Client: The target is the gliding motility lipoprotein GldH from a Flavobacteriales bacterium, possibly just one domain of it: MNKVSLLLFLILMGCSVKFNEFNQERHPISRFKIKPIENTAIYELIDTSSIYVLINIYNFSNLKVKIPNAIKFYKSGRVGMFKNSFDELSSLNPKKAEMGLYKLQKNKLEMEFISYSAQAGYFSIKSNIIIKGDTIFENFGDFEYTYLKHPLPSEFLVYKPDW

The starting design is a 68-residue minibinder: EIYFDKEITLKSLKHFYFRFSSDIEDLELVKEDGKYYFRVRFADDDLYFYLGIDDSLLDKVKAAFFEQ

Computed backbone of the complex, before any changes:
Amino acid sequence: MNKVSLLLFLILMGCSVKFNEFNQERHPISRFKIKPIENTAIYELIDTSSIYVLINIYNFSNLKVKIPNAIKFYKSGRVGMFKNSFDELSSLNPKKAEMGLYKLQKNKLEMEFISYSAQAGYFSIKSNIIIKGDTIFENFGDFEYTYLKHPLPSEFLVYKPDW
Amino acid sequence: EIYFDKEITLKSLKHFYFRFSSDIEDLELVKEDGKYYFRVRFADDDLYFYLGIDDSLLDKVKAAFFEQ
Repeated sequence: MNKVSLLLFLILMGCSVKFNEFNQERHPISRFKIKPIENTAIYELIDTSSIYVLINIYNFSNLKVKIPNAIKFYKSGRVGMFKNSFDELSSLNPKKAEMGLYKLQKNKLEMEFISYSAQAGYFSIKSNIIIKGDTIFENFGDFEYTYLKHPLPSEFLVYKPDW
Repeated sequence: EIYFDKEITLKSLKHFYFRFSSDIEDLELVKEDGKYYFRVRFADDDLYFYLGIDDSLLDKVKAAFFEQ
């Protein structure tokens, strides 16, 4: 058996991105810097029965209403980013979202997604979340993304993350 | 045409691209009035968005988004 060939095969399989039936990337948990932590105090801050709809980007204000973007928190420590219209039940199926992780530790709320570029490979998009009532602020670099809470009817809450 | 208020860091540009890349229909690095911009147009939109790039970041931006 050729050790180099086996090693290359294992490396190629390890670098593969899994895609679900809606062509959304699914990354192994080991690729994330965040470890999910079950902390029920987090549910006093976030509302897992709502979505948080992007309404503004600091330093890019004219974009605030034209591009659909929303995040939804799930009790499993998963967070979904929906990049399409959110006004129908099927649009909020978590299989149609980019999936990430979130945690609350020492009153610091963090959220992480994994991204890929041909030049950089896989890299972490980890951001800090600040909550002020119905409004969340996500800070990353030069941008501050502002989201507004939208409660969901109970029929929209039947979905669970596929990850 | 819509211009960003200040020049963007590479980290911020990567995060912006991650968030909106599925809606980007036209992406180009352009020079206007001596300044470089990461120019974006989204699907179903006729507006161009211009994100200012500091000259010191040009090679890194090209490597990250425009070269193999």

Where do they meet?

Consultant: All the structures and outcomes here are computed, and none is measured. The binder's first helix lies across target strands bearing Met81, Phe113, Ile125, Glu138 and Tyr145. Neighboring target loops contribute Phe60, Leu63, Ile67, Asp142 and Phe143. Each round is compared with the baseline, the best design up to that point.

Client: Round one takes Phe42 to Leu. It sits in the binder's second strand, against target Leu63 and Ile67.

Consultant: The calculation has no preference. Leucine keeps Ile67 and loses Leu63, so a smaller hydrophobic side chain seems adequate. The baseline stays.

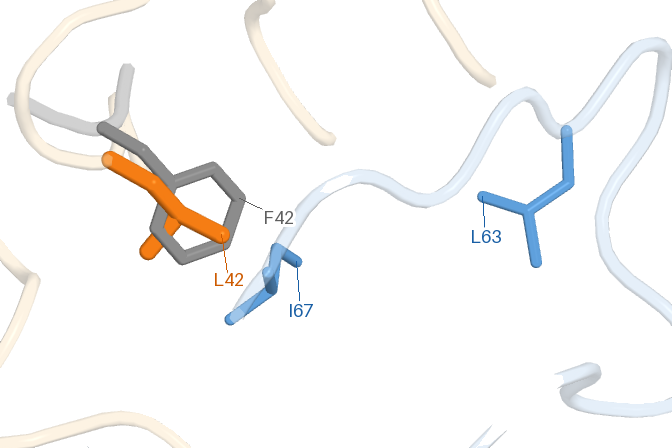
Phe42 to Leu near target Leu63 and Ile67, with the old side chain gray, the new one orange and target residues blue. Each close-up shows one of several predicted models, with close polar atoms joined by dashes; a bond that most other predictions lack is treated as absent in the text.

Client: What about Asp23 to Glu, in the first helix? The aspartate only grazes target Ile67.

Consultant: Predicted binding is about the same. Glutamate reaches target Ile67 and Pro68, while binder Glu67 loses its backbone hydrogen bond to target Gln119. A charged group probably gains little from those nonpolar neighbors.

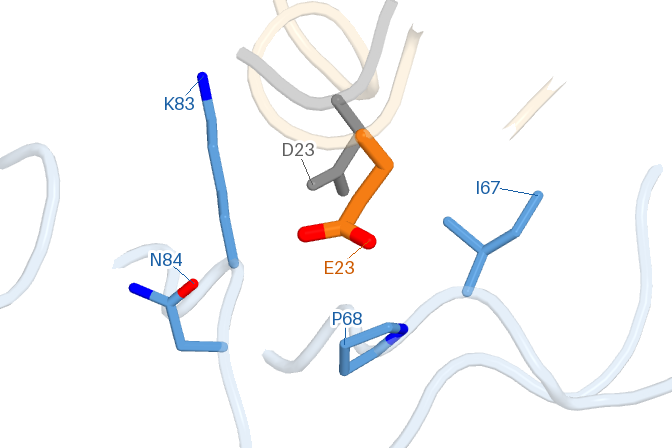
Asp23 to Glu, with target Ile67, Pro68, Lys83 and Asn84.

Client: And Phe16 to Lys? That ring, on the same helix, rests against target Phe60 and Phe143.

Consultant: This is a poorer predicted binder, with no reliable placement on the target. Putting a charge where aromatic rings cluster is the likely cost.

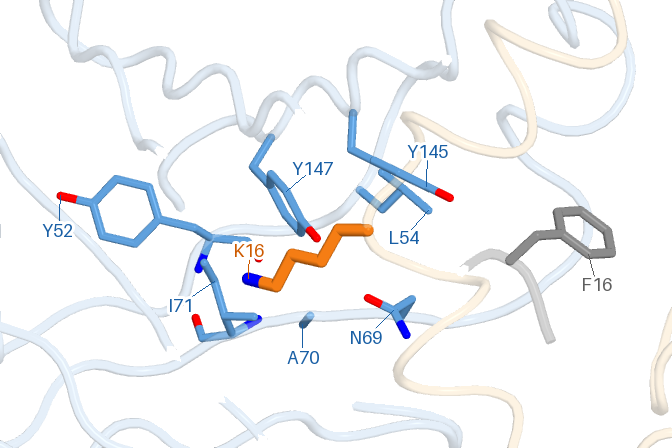
Phe16 to Lys, laid onto the earlier design's pose, with target residues including Leu54, Tyr145 and Tyr147.

Client: Binder Lys6, in a loop, lies against target Asp142. How does Lys6 to Asn fare?

Consultant: It comes out level with the baseline. Asparagine makes no lasting contact, which suggests the lysine contributes little.

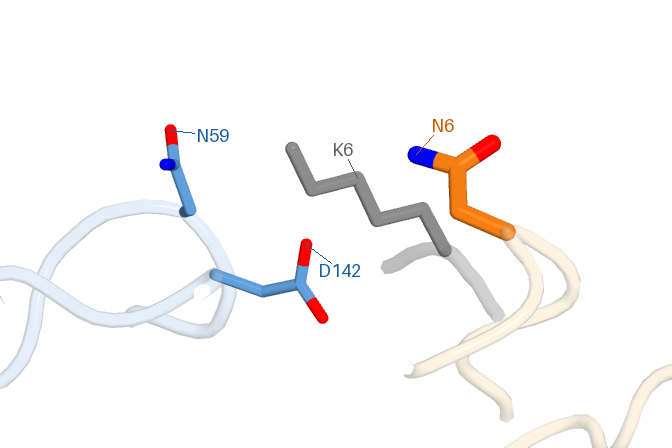
Lys6 to Asn, with target Asn59 and Asp142.

Client: Then Lys6 to His, at that same contact with target Asp142?

Consultant: Again the prediction hardly moves. Histidine just brushes Asp142, consistent with a tolerant position.

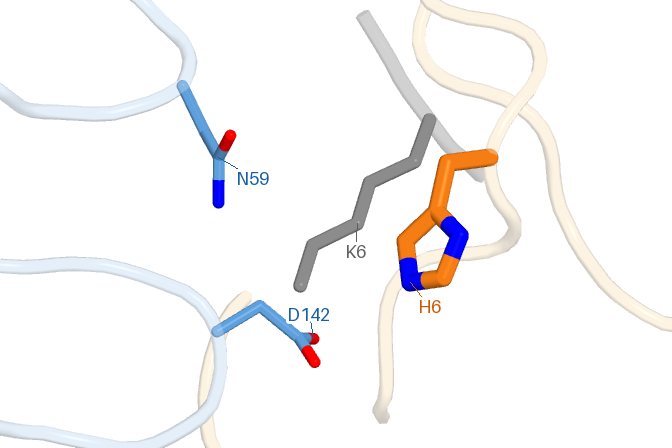
Lys6 to His, with target Asn59 and Asp142.

Client: Next is Ala63 to Pro, in the binder's second helix. The alanine's backbone hydrogen-bonds to target Gln119.

Consultant: It is neither favored nor disfavored. Proline only skims Gln119, and the bonds to that residue from binder positions 63 and 67 both disappear. They appear dispensable.

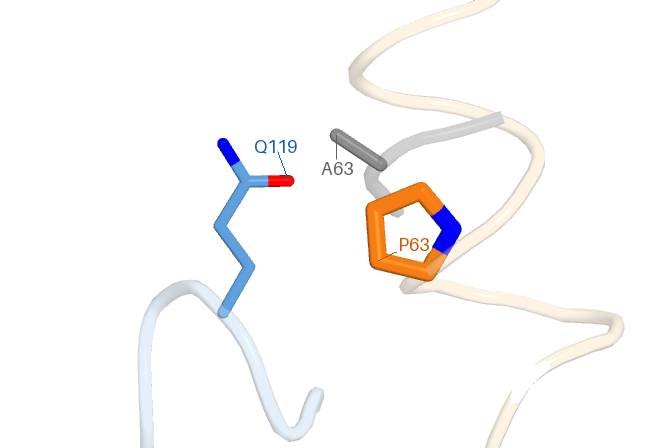
Ala63 to Pro, with target Gln119.

Client: Suppose Lys6 to Val comes with Glu67 to Gln. These binder loop residues meet target Asp142 and, through a backbone hydrogen bond, Gln119.

Consultant: The pair leaves predicted binding essentially unchanged. Val6 has no persistent partner and Gln67 makes only glancing contact with target Gln119, so both sites look peripheral.

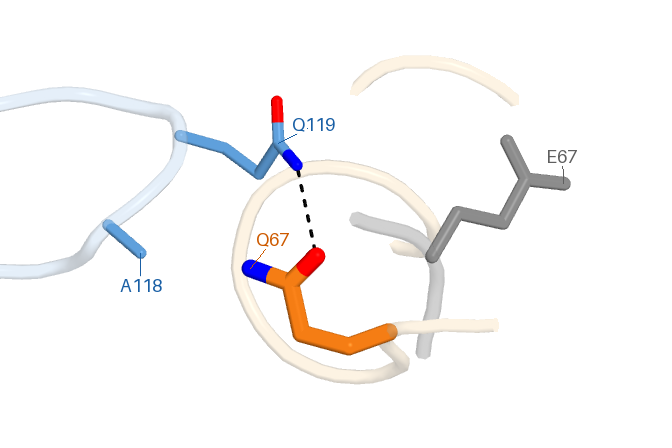
Glu67 to Gln, with target Ala118 and Gln119.

Client: How about Arg19 to Asn with Phe42 to Val? Arg19, in the first helix, forms a salt bridge with target Glu138, hydrogen-bonds to Asn69 and Tyr147, and lies along Met81 and Tyr145. Phe42 touches target Leu63 and Ile67.

Consultant: The calculation disfavors this combination and cannot settle on a pose. Asparagine lacks arginine's reach and charge, and valine offers less hydrophobic surface than phenylalanine. Either or both could be responsible.

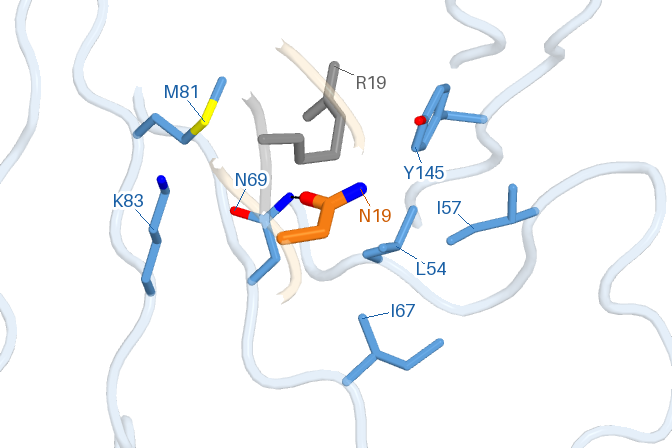
Arg19 to Asn, with target residues including Asn69, Met81 and Tyr145.

Client: What does Leu47 to Phe do? That binder loop residue has no regular contact with the target.

Consultant: It makes no real difference to the prediction. The ring meets target Lys66, and binder Glu67 loses its bond to target Gln119. An added contact need not be an advantage.

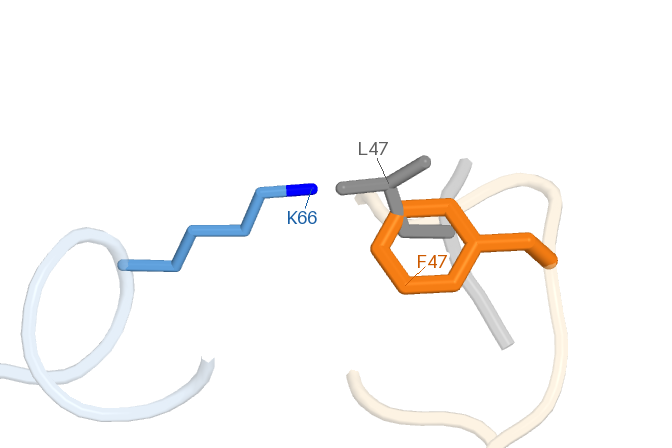
Leu47 to Phe, with target Lys66.

Client: Now Phe16 to Gln with Phe49 to Met. Phe16 touches target Phe60 and Phe143; Phe49, in the binder's third strand, touches target Phe60 and Leu63.

Consultant: Together they give a poorer predicted binder whose position is uncertain. Both remove a ring from beside target Phe60, plausibly weakening that cluster, though their effects cannot be separated.

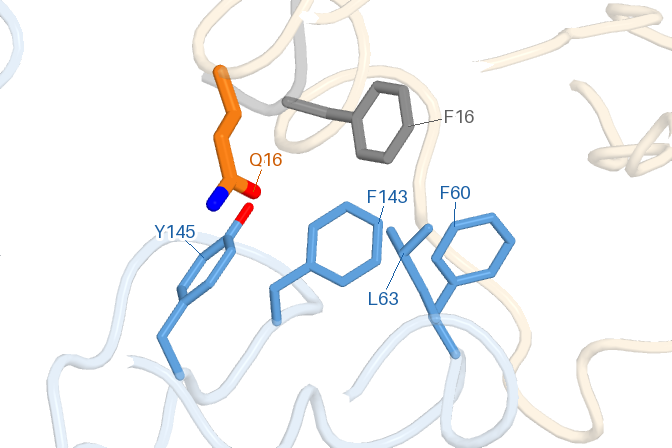
Phe16 to Gln, laid onto the earlier design's pose, with target Phe60, Leu63, Phe143 and Tyr145.

Client: And Asp23 to Phe, replacing the aspartate that scarcely reaches target Ile67?

Consultant: That is a better predicted binder, and it becomes the baseline. The ring sits against target Ile67 and Pro68. Glutamate reached the same residues without benefit, so nonpolar surface probably matters more than length. Elsewhere, binder Ile2 gains contact with target Phe60, Tyr3 a backbone-to-backbone hydrogen bond with target Ser61, and Phe4 a contact with target Asp142.

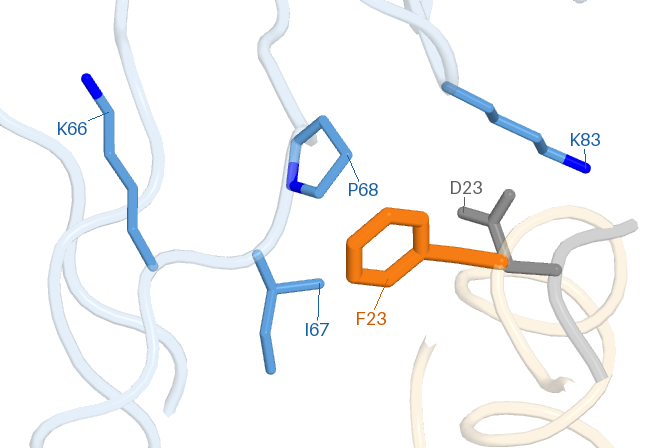
Asp23 to Phe, with target Lys66, Ile67, Pro68 and Lys83.

Client: What happens with Phe18 to Gln? This first-helix ring contacts target Met81, Glu98, Phe113, Ser115 and Ile125, and its backbone hydrogen-bonds to Lys83.

Consultant: The substitution is disfavored by the calculation. Glutamine keeps target Lys83 and Ile125 and hydrogen-bonds to Glu98, but gives up Met81, Phe113 and Ser115. Binder Arg19 gains a backbone bond to target Asn69, while binder Ile2, Tyr3 and Asp5 lose contacts. The new bonds apparently cannot replace a ring filling this largely hydrophobic pocket.

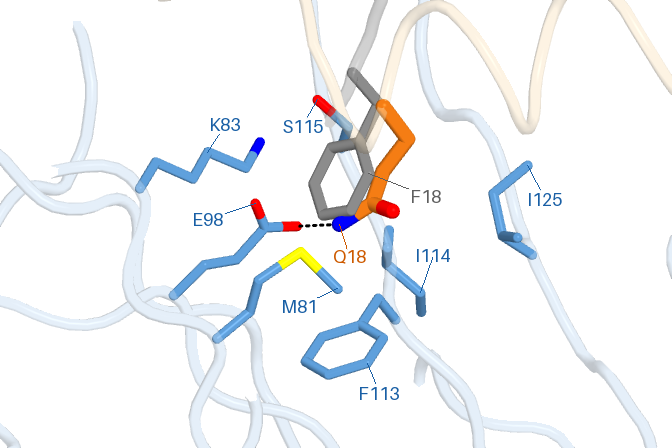
Phe18 to Gln, with target residues including Met81, Glu98, Phe113 and Ile125.

Client: Consider Arg19 to Ser alone, replacing the side chain that pairs with target Glu138 and bonds to Asn69 and Tyr147.

Consultant: The result is a poorer predicted binder, lacking a dependable pose. Serine is short and neutral, so it presumably can neither reach Glu138 nor cover target Met81 and Tyr145.

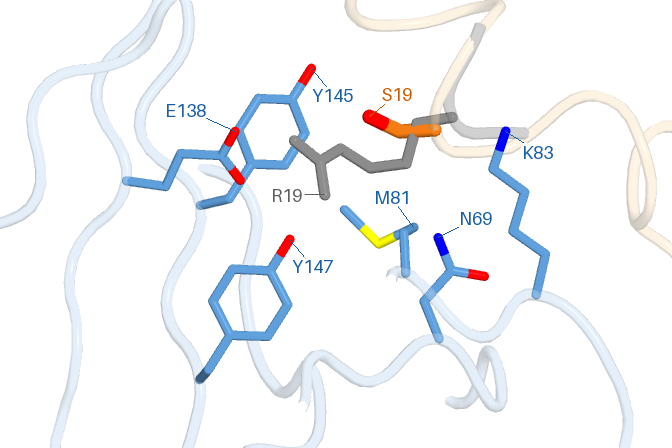
Arg19 to Ser, with target residues including Asn69, Glu138 and Tyr147.

Client: What of Phe16 to His with Phe18 to Leu? One ring faces target Phe60 and Phe143, the other the pocket around target Met81, Phe113 and Ile125.

Consultant: The calculation strongly disfavors them, and no trustworthy pose emerges. Histidine is more polar and leucine smaller, so both patches may suffer at once. Neither can be blamed individually.

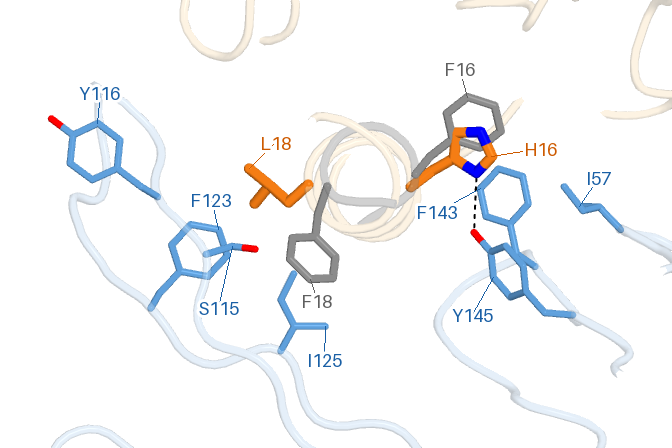
Phe18 to Leu and Phe16 to His, with target residues including Ile125, Phe143 and Tyr145.

Client: Then Ile8 to Val with His15 to Tyr? In the baseline, loop residue Ile8 touches target Asp142 and Phe143. His15, in the first helix, contacts target Ile125, Phe140 and Tyr145 and hydrogen-bonds to Glu138.

Consultant: The pair is favored by the calculation, and both substitutions are carried forward. Val8 keeps the same partners. Tyr15 retains the histidine's, including the bond, and adds target Met81 and closer packing with Glu138, although binder Tyr3 loses its backbone pairing with target Ser61. The larger ring may fill the site better, but nothing isolates its effect.

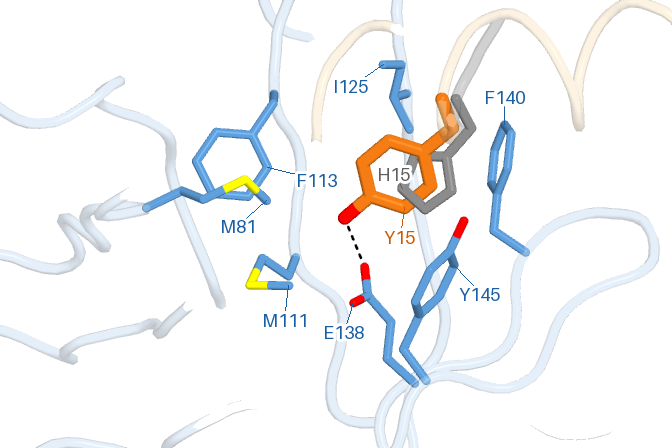
His15 to Tyr, with target residues including Met81, Ile125, Glu138 and Tyr145.

Client: And Arg19 to Lys, where arginine bridges to target Glu138 among Asn69, Met81, Tyr145 and Tyr147?

Consultant: Lysine makes a better predicted binder and joins the baseline. It preserves the salt bridge, the Tyr147 hydrogen bond and the packing against Met81 and Tyr145, and bonds to Asn69 through its backbone. Binder Tyr3 also gains a backbone bond to target Ser61. Unlike serine or asparagine, lysine keeps the length and positive charge this site seems to need. The contacts do not explain its advantage over arginine.

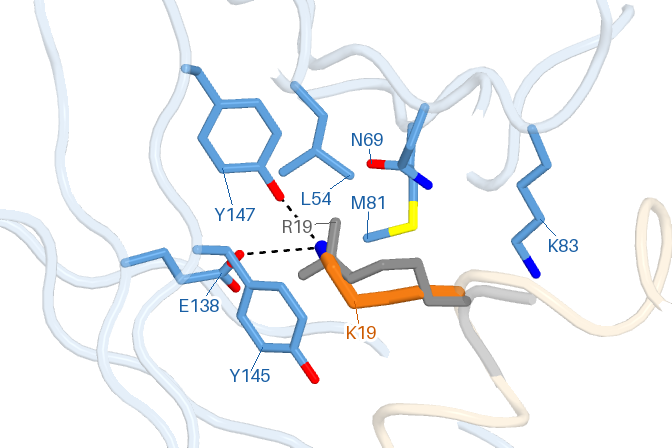
Arg19 to Lys, with target residues including Asn69, Met81, Glu138 and Tyr147.

Client: Which design comes out best overall?

Consultant: The one carrying Ile8 to Val, His15 to Tyr, Arg19 to Lys and Asp23 to Phe. It is a far better predicted binder than the start, with a confidently modelled interface: EIYFDKEVTLKSLKYFYFKFSSFIEDLELVKEDGKYYFRVRFADDDLYFYLGIDDSLLDKVKAAFFEQ

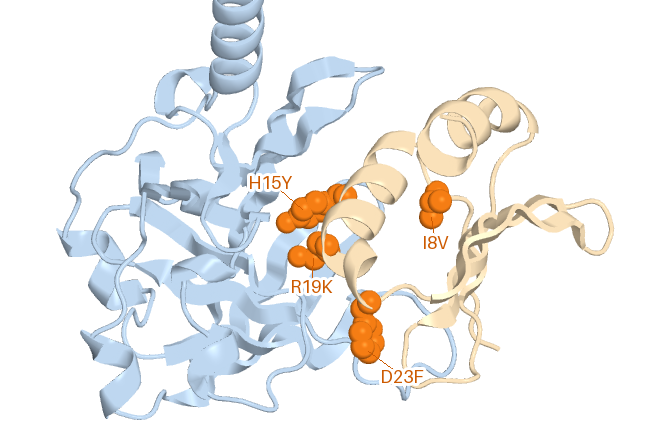
The whole final complex, with the target pale blue, the binder pale orange and side chains that differ from the start as orange spheres.

Client: So what does this target want from a binder?

Consultant: The predictions favor a first helix rich in aromatic rings: Phe16 against target Phe60 and Phe143, Phe18 in the pocket of target Met81, Phe113 and Ile125, and Phe23 over target Ile67 and Pro68. Target Glu138 suits a long, positive side chain at binder position 19, preferably lysine, with Tyr15 alongside, though tyrosine is favored only together with Val8. Binder Phe4, Ser12 and Phe20 also make extensive contacts, but no round probes them.

Binder positions 6, 47, 63 and 67 tolerate the substitutions tried, as position 42 tolerates leucine. The predictions argue against polar or charged replacements for Phe16 and Phe18, and against short, neutral side chains at position 19.